Client: How does an antibody grip a site where greasy strand and helix side chains lie among lysines and arginines? The target is an Arm DNA-binding domain-containing protein from Apibacter, possibly just one domain of it.

Target: MDSLSLRFIFDRKNEIKNKGKETGLLHIEVRQNKTINRIFISTGIRLKPSEFTSKNGFTCKNHPNATAITAKAHRIPLLFR

Starting Fv: VH: QVQLVQSGAEVKKPGSSVKVSCKASGGSLSFSFISWVRQAPGQGLEWMGWIFPNKSKANYAQKFQGRVIITADESSNTAYMELNSLKSEDTAVYYCAKNPLEPISVNPYPSDQHKGIWGQGTMVTVSS VL: DIVLTQTPLSLPVSLGDQASISCRSSQSSPEIDEDNDVHWYLQKPGQSPKLLIYKTSNRASGVPDRFSGSGSGTDFTLKISRVEAEDLGVYFCSQAPEFFRYTFGAGTKLELK

Predicted starting complex, target first:
Amino acid sequence: MDSLSLRFIFDRKNEIKNKGKETGLLHIEVRQNKTINRIFISTGIRLKPSEFTSKNGFTCKNHPNATAITAKAHRIPLLFR
Amino acid sequence: QVQLVQSGAEVKKPGSSVKVSCKASGGSLSFSFISWVRQAPGQGLEWMGWIFPNKSKANYAQKFQGRVIITADESSNTAYMELNSLKSEDTAVYYCAKNPLEPISVNPYPSDQHKGIWGQGTMVTVSS
Amino acid sequence: DIVLTQTPLSLPVSLGDQASISCRSSQSSPEIDEDNDVHWYLQKPGQSPKLLIYKTSNRASGVPDRFSGSGSGTDFTLKISRVEAEDLGVYFCSQAPEFFRYTFGAGTKLELK
């Protein structure tokens, strides 16, 4: 059975770059190891580019609710354990 | 092109269990969420849970936690929903649905995952 | 838990009318910028539900452009610009804001006057 890898991806291309929006969606990439198979799952969380860091996979910064946002995002990968 | 074909109607006694199957054709259940939704006669839709087949990991609505088991068999391309300790209020049509929500892709290539495919439904009648 | 409130519960129309169906979510998170997308389904008599609109405003494959969805925050709307006979049935809105836990509105029956 091939294992899965999960990581956070902040999408700066589709909505910000291509459509000129001020925020983009935070996604989780789910990849089947040893294959090119992957899907991208929306967290439902929108961020400005300045609010995303890759620390611990994802940590929100520069937002009044950064701690709550970070915690909410990290609950999603737990659904795959 | 993806189709979900469910097992046939069942009549069950209270206290028994039912296991409904949902077989996919024209596409794979892998890398998708398979949800189970029921509809009692004359009533609305009620979500029961979902499974992500690659991990065999299911999530259940609180109402059904402890009574429902959702599984998937990738080799047969079939998902299953088992409901235990049946009561008369469990009489309903049970639906499986593939990816009612499409995952957002960083690569925007279209996929059949956008279709929100539903099975034809399985009537389960619970009566003494 | 999220509650979706649909109004009206019954919507009598004449063919050719414009129809408008509302779905209001009980929860919004203004402290967190969230994508509170709503999905719309049509269940015709004797059939399984079919996806019409996903992520608030995107038409599913094969859905005519007389169907449109809009909304944000807690308020969402499905519009039919000119009702045809094949549009009759029950419309459900759905939301899955966290952990892919779905909920459905009670439905709006679109029926002839």

Consultant: It must cover the nonpolar surface while accommodating the charges. All structures and binding judgements here are computed, not measured. HC and LC mark the binder's heavy and light chains, each numbered sequentially; unmarked residues are the target's. Each mutant is compared with the reference, the best design so far.

Client: Would you expect HC F33T/I104V to help engagement?

Consultant: HC Phe33 rests against Ile41 and Phe80, while HC Ile104 grazes Phe40. No, the prediction is that it hinders engagement. No reliable pose emerges. Losing the aromatic ring may be responsible, but the edits are not separated.

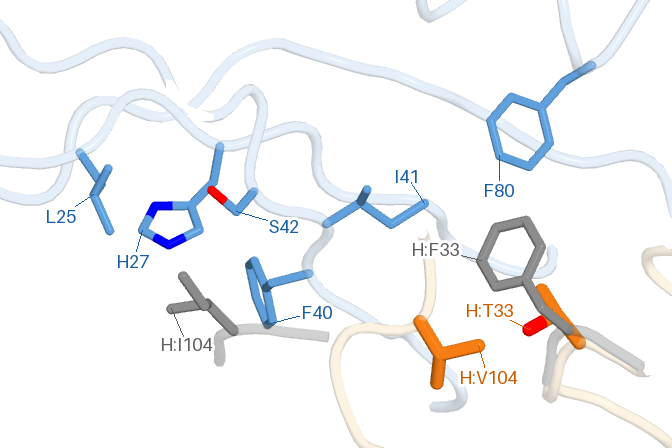
HC F33T/I104V overlaid on the reference pose near Phe40, Ile41 and Phe80, with old side chains gray, new ones orange and target residues blue. Here and below, any dashes link polar atoms that lie close in one sampled model; a bond that most other predictions lack is treated as absent in the text.

Client: Is HC F52V/V106E with LC F100Y bad news?

Consultant: HC Phe52 contacts Leu4, Val30, Ile39 and Phe80; HC Val106 meets Phe40, and LC Phe100 meets Leu79. Yes, predicted binding suffers. The pose is uncertain, though valine plausibly cannot span the phenylalanine's patch.

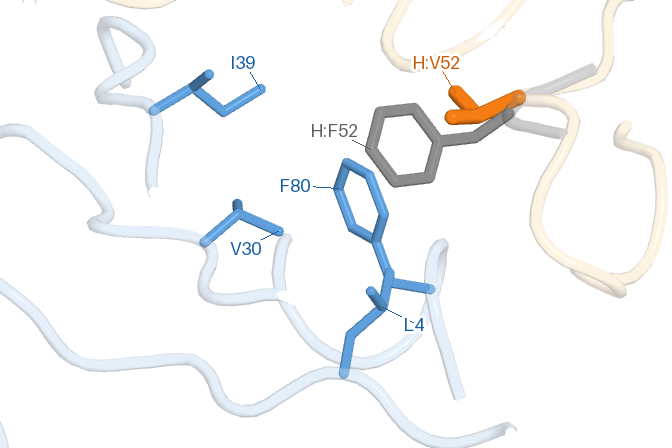
HC F52V among Leu4, Val30, Ile39 and Phe80.

Client: What verdict would you give HC V106G/P110I with LC D33E?

Consultant: HC Val106 touches Phe40, HC Pro110 has no stable contact, and LC Asp33 makes a backbone hydrogen bond with Arg46. Favourable: predicted binding goes up, and this becomes the reference. The pose shifts, with HC Ile110 reaching Ile39 and HC Asn107 meeting Phe40, while the new glycine and glutamate hold no lasting contact. Better coverage of the nonpolar strand may help, but no single edit can take the credit.

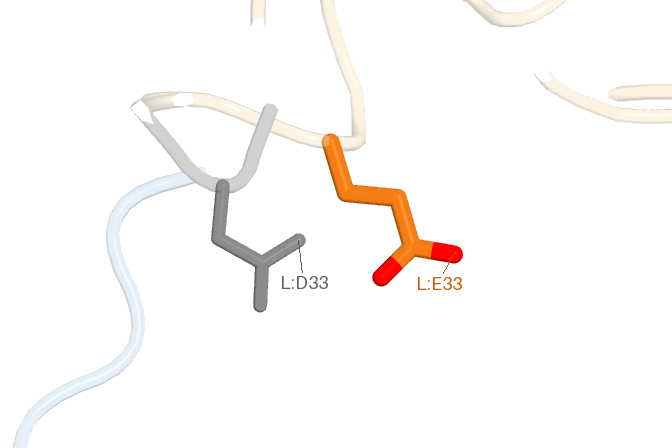
LC D33E, with the old binder overlaid on the new pose and no target residue close enough to draw.

Client: After HC F31R, does it bind more or less avidly?

Consultant: HC Phe31, in CDR-H1, lies against Asn37, Arg38 and Ile39. Far less avidly, the model suggests. Arginine keeps only Ile39, and CDR-H2 loses contacts too. A positive charge probably suits this partly greasy spot near Arg38 poorly.

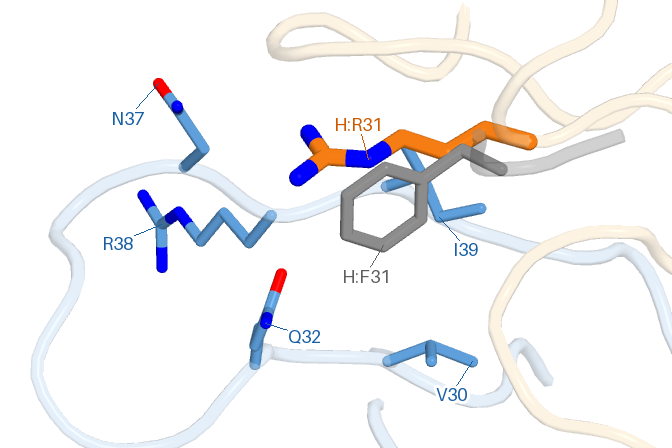
HC F31R near Asn37, Arg38 and Ile39.

Client: Does binding get worse or better with HC K55W?

Consultant: HC Lys55, in CDR-H2, touches Leu4, Phe80 and Arg81. Most likely neither, as modelled, so the reference stays. Tryptophan trades Arg81 for Leu6 and hydrogen-bonds to the Phe80 backbone. Those new contacts bring no clear benefit.

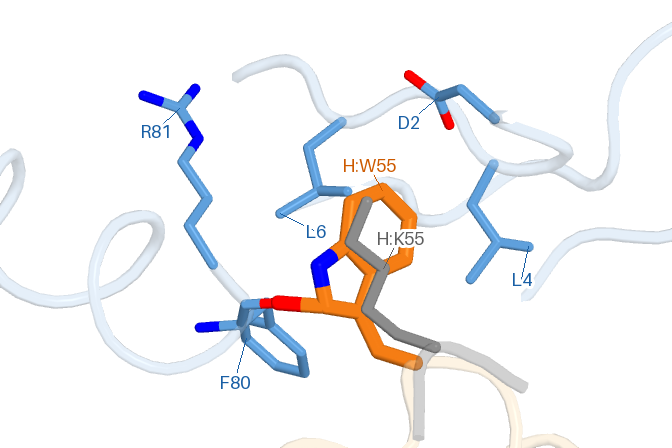
HC K55W near Leu4, Leu6, Phe80 and Arg81.

Client: My colleague thinks HC K57I binds more poorly than the reference. True?

Consultant: HC Lys57 only brushes Arg81. Yes, the prediction sides with your colleague. Isoleucine reaches Leu79 and Phe80, but HC Phe52 loses Val30, and HC Lys55 loses Phe80 and Arg81. The added contact seems to come at its neighbours' expense.

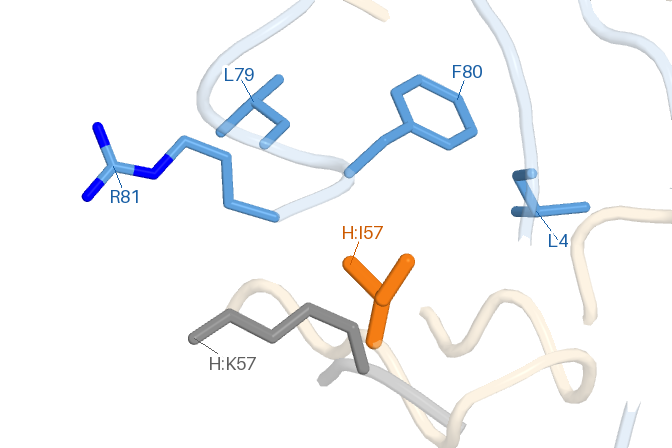
HC K57I near Leu79, Phe80 and Arg81.

Client: Should HC F33N/N59I help engagement?

Consultant: HC Phe33 covers Ile41 and Phe80; HC Asn59 touches Leu79 and hydrogen-bonds to its backbone. No, it is expected to hinder engagement severely. No dependable pose is found. One edit removes a nonpolar ring and the other a hydrogen-bonding amide, so either could matter.

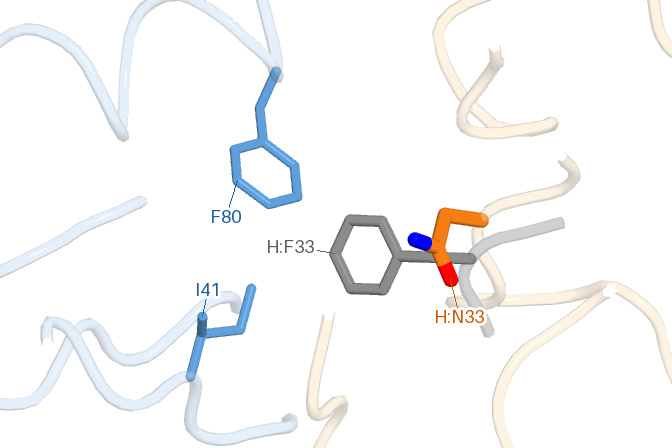
HC F33N beside Ile41 and Phe80.

Client: Real talk, is HC F52L bad news?

Consultant: HC Phe52 bridges Leu4, Val30, Ile39 and Phe80. Yes, computed binding suffers. Leucine retains only Phe80. Being greasy is apparently insufficient without the ring's reach, which also fits the valine mutant.

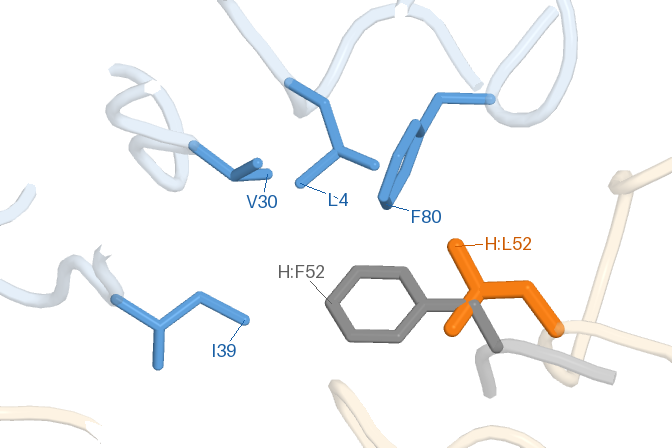
HC F52L among Leu4, Val30, Ile39 and Phe80.

Client: Your verdict on HC I104Q/N107S?

Consultant: In CDR-H3, HC Ile104 skims His27 and Ser42, and HC Asn107 touches Phe40. Unfavourable: predicted binding goes down. Glutamine finds no stable partner, serine keeps Phe40, and HC Lys55 loses Arg81. Such small changes do not clearly explain the drop.

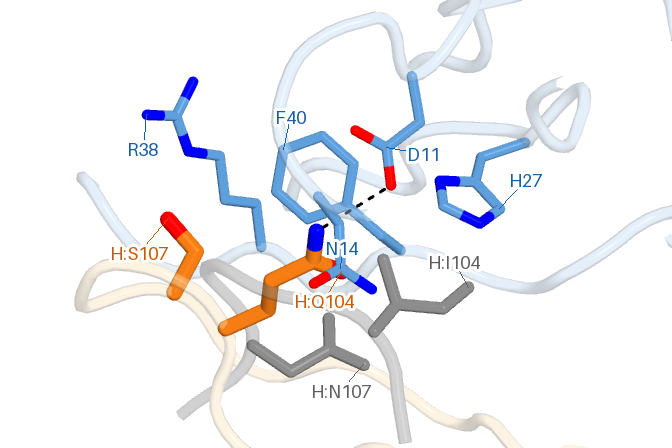
HC I104Q/N107S near His27 and Phe40, with the old binder overlaid on the new pose.

Client: Is binding more or less avid after HC K55W/N59L?

Consultant: HC Lys55 meets Leu4, Phe80 and Arg81, while HC Asn59 bonds to the Leu79 backbone. Less avid, by prediction. Tryptophan touches Leu4, Leu6, Val30 and Phe80, but leucine makes no lasting contact, and HC Trp50 and HC Phe52 lose partners. Since HC K55W alone looks neutral, losing the asparagine's hydrogen bond is the likelier cause.

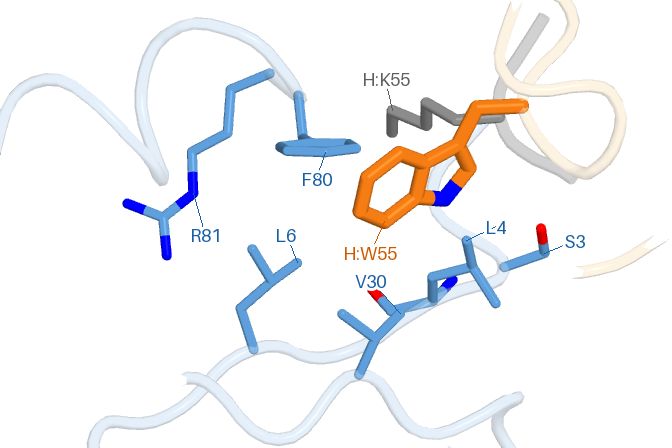
HC K55W near Leu4, Leu6, Val30 and Phe80.

Client: Is it worse or better with HC F33Y and LC D35N?

Consultant: HC Phe33 sits against Ile41 and Phe80, and LC Asp35 forms a salt bridge with Lys72. Much worse, most likely, in the model. The pose cannot be trusted. The cause could be a hydroxyl entering a nonpolar patch, the loss of the charge facing Lys72, or both.

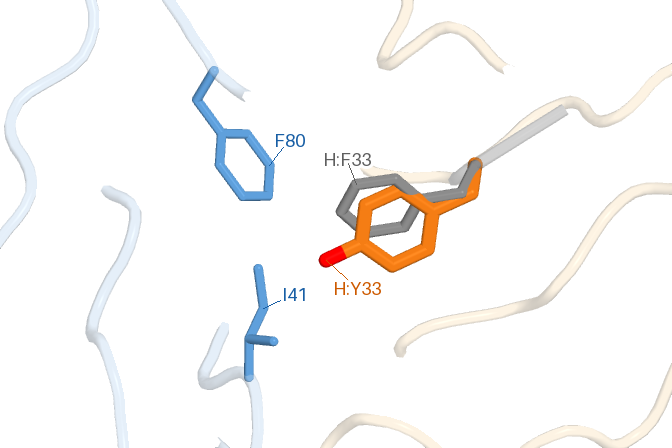
HC F33Y beside Ile41 and Phe80.

Client: Is my colleague right that LC D35E/F100Y binds more poorly?

Consultant: LC Asp35 pairs with Lys72, and LC Phe100 has no stable contact in this reference. No, it is predicted to bind more strongly and becomes the reference. Glutamate preserves the salt bridge, LC Glu31 also pairs with Lys72, and tyrosine grazes Ile41. Better charge pairing may contribute, although neither edit is isolated.

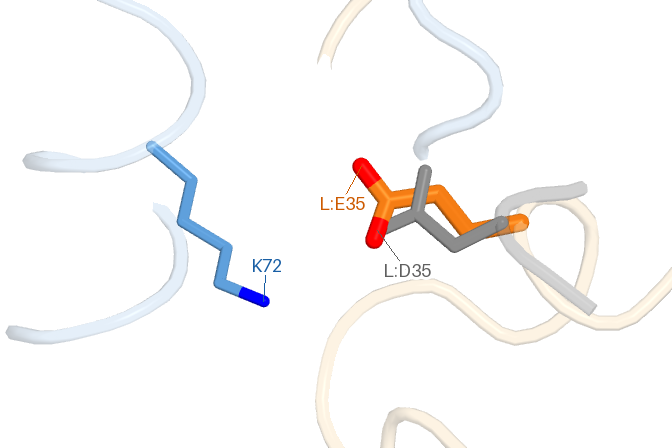
LC D35E beside Lys72.

Client: Would you expect HC P108Y to help?

Consultant: HC Pro108, in CDR-H3, has no steady partner. Yes, it should help, according to the prediction, and it is carried forward. HC Tyr108 forms a backbone-to-backbone hydrogen bond with Phe40, HC Leu101 reaches Ile39, and HC Tyr109 bonds to Asn14, although the LC Glu31 salt bridge goes. Replacing proline frees a backbone NH and relaxes the loop, which may matter more than the ring itself.

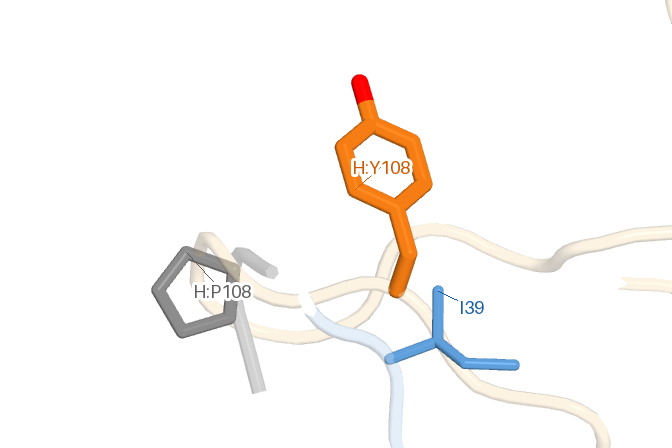
HC P108Y near Ile39, with the old binder overlaid on the new pose.

Client: Is HC N107S with LC E34L bad news?

Consultant: HC Asn107 touches Phe40, and LC Glu34 touches Gly44. Yes, modelled binding suffers. The pose shifts: serine moves to Ile36 and Asn37 and makes a backbone bond with Arg38, while leucine only skims Gly44 and Lys72. HC Leu101 loses Ile39, and LC Lys55 approaches Lys13. Poorer packing and repulsion may both contribute.

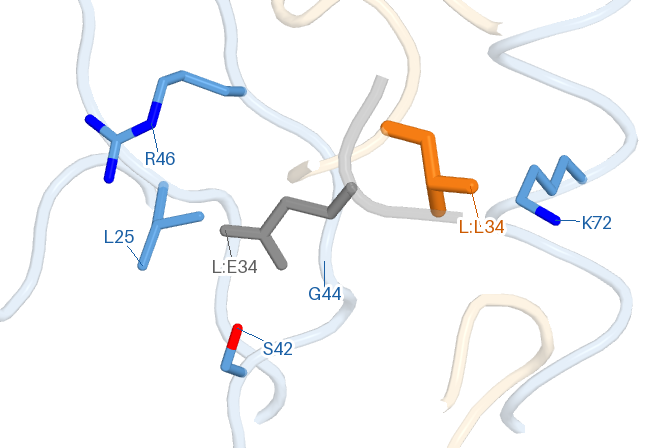
LC E34L near Gly44, Arg46 and Lys72.

Client: What is the verdict on HC K55L/K57R/N107S?

Consultant: HC Lys55 contacts Phe80 and Arg81, HC Lys57 brushes Arg81, and HC Asn107 meets Phe40. Very unfavourable: predicted binding falls sharply. Leucine touches Leu4 and Phe80, arginine bonds to the Arg81 backbone, and serine again moves toward Arg38. Meanwhile HC Phe52 loses Leu4 and Ile39, perhaps outweighing those gains.

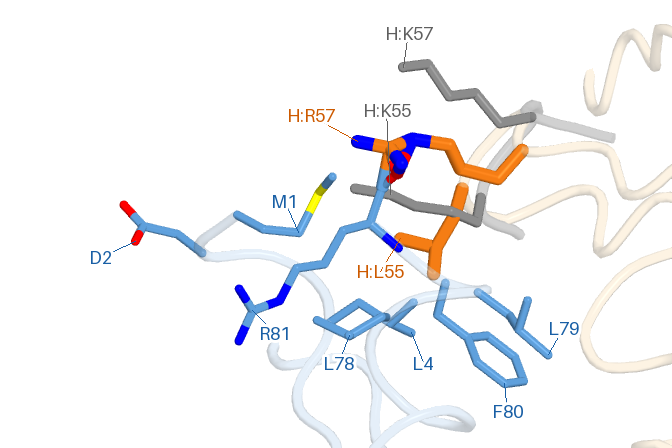
HC K55L/K57R near Leu4, Phe80 and Arg81.

Client: Which design is best overall?

Consultant: The one carrying HC V106G/P108Y/P110I and LC D33E/D35E/F100Y. Its predicted binding is far better than the start's, and its modelled interface is confident.

Final Fv: VH: QVQLVQSGAEVKKPGSSVKVSCKASGGSLSFSFISWVRQAPGQGLEWMGWIFPNKSKANYAQKFQGRVIITADESSNTAYMELNSLKSEDTAVYYCAKNPLEPISGNYYISDQHKGIWGQGTMVTVSS VL: DIVLTQTPLSLPVSLGDQASISCRSSQSSPEIEEENDVHWYLQKPGQSPKLLIYKTSNRASGVPDRFSGSGSGTDFTLKISRVEAEDLGVYFCSQAPEFYRYTFGAGTKLELK

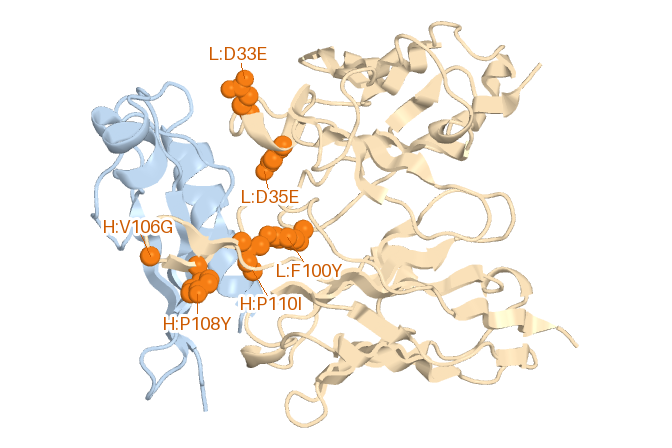
The final complex, with the target pale blue, the binder pale orange and side chains that differ from the start as orange spheres.

Client: So what does this target want from a binder?

Consultant: The predictions favour aromatic cover for the nonpolar surface around Val30, Ile39, Ile41, Leu79 and Phe80. HC Phe31 and HC Phe52 have the most direct support, joined by HC Phe33, HC Trp50 and LC Phe99. They favour a CDR-H3 that bonds backbone to backbone with the Phe40 and Ser42 strand, through HC Tyr108 and HC Ile110. HC Asn59 supplies an amide for the Leu79 backbone, and acidic LC Glu35 and LC Glu98 meet Lys72.

They argue against arginine at HC 31, smaller aliphatic residues at HC 52, proline at HC 108 and nonpolar replacements at HC 57 or 59. Every mutant that changes HC Phe33 or includes HC N107S also fares worse, though always alongside other edits. Extra contacts offer little predicted benefit when they disturb the aromatic core.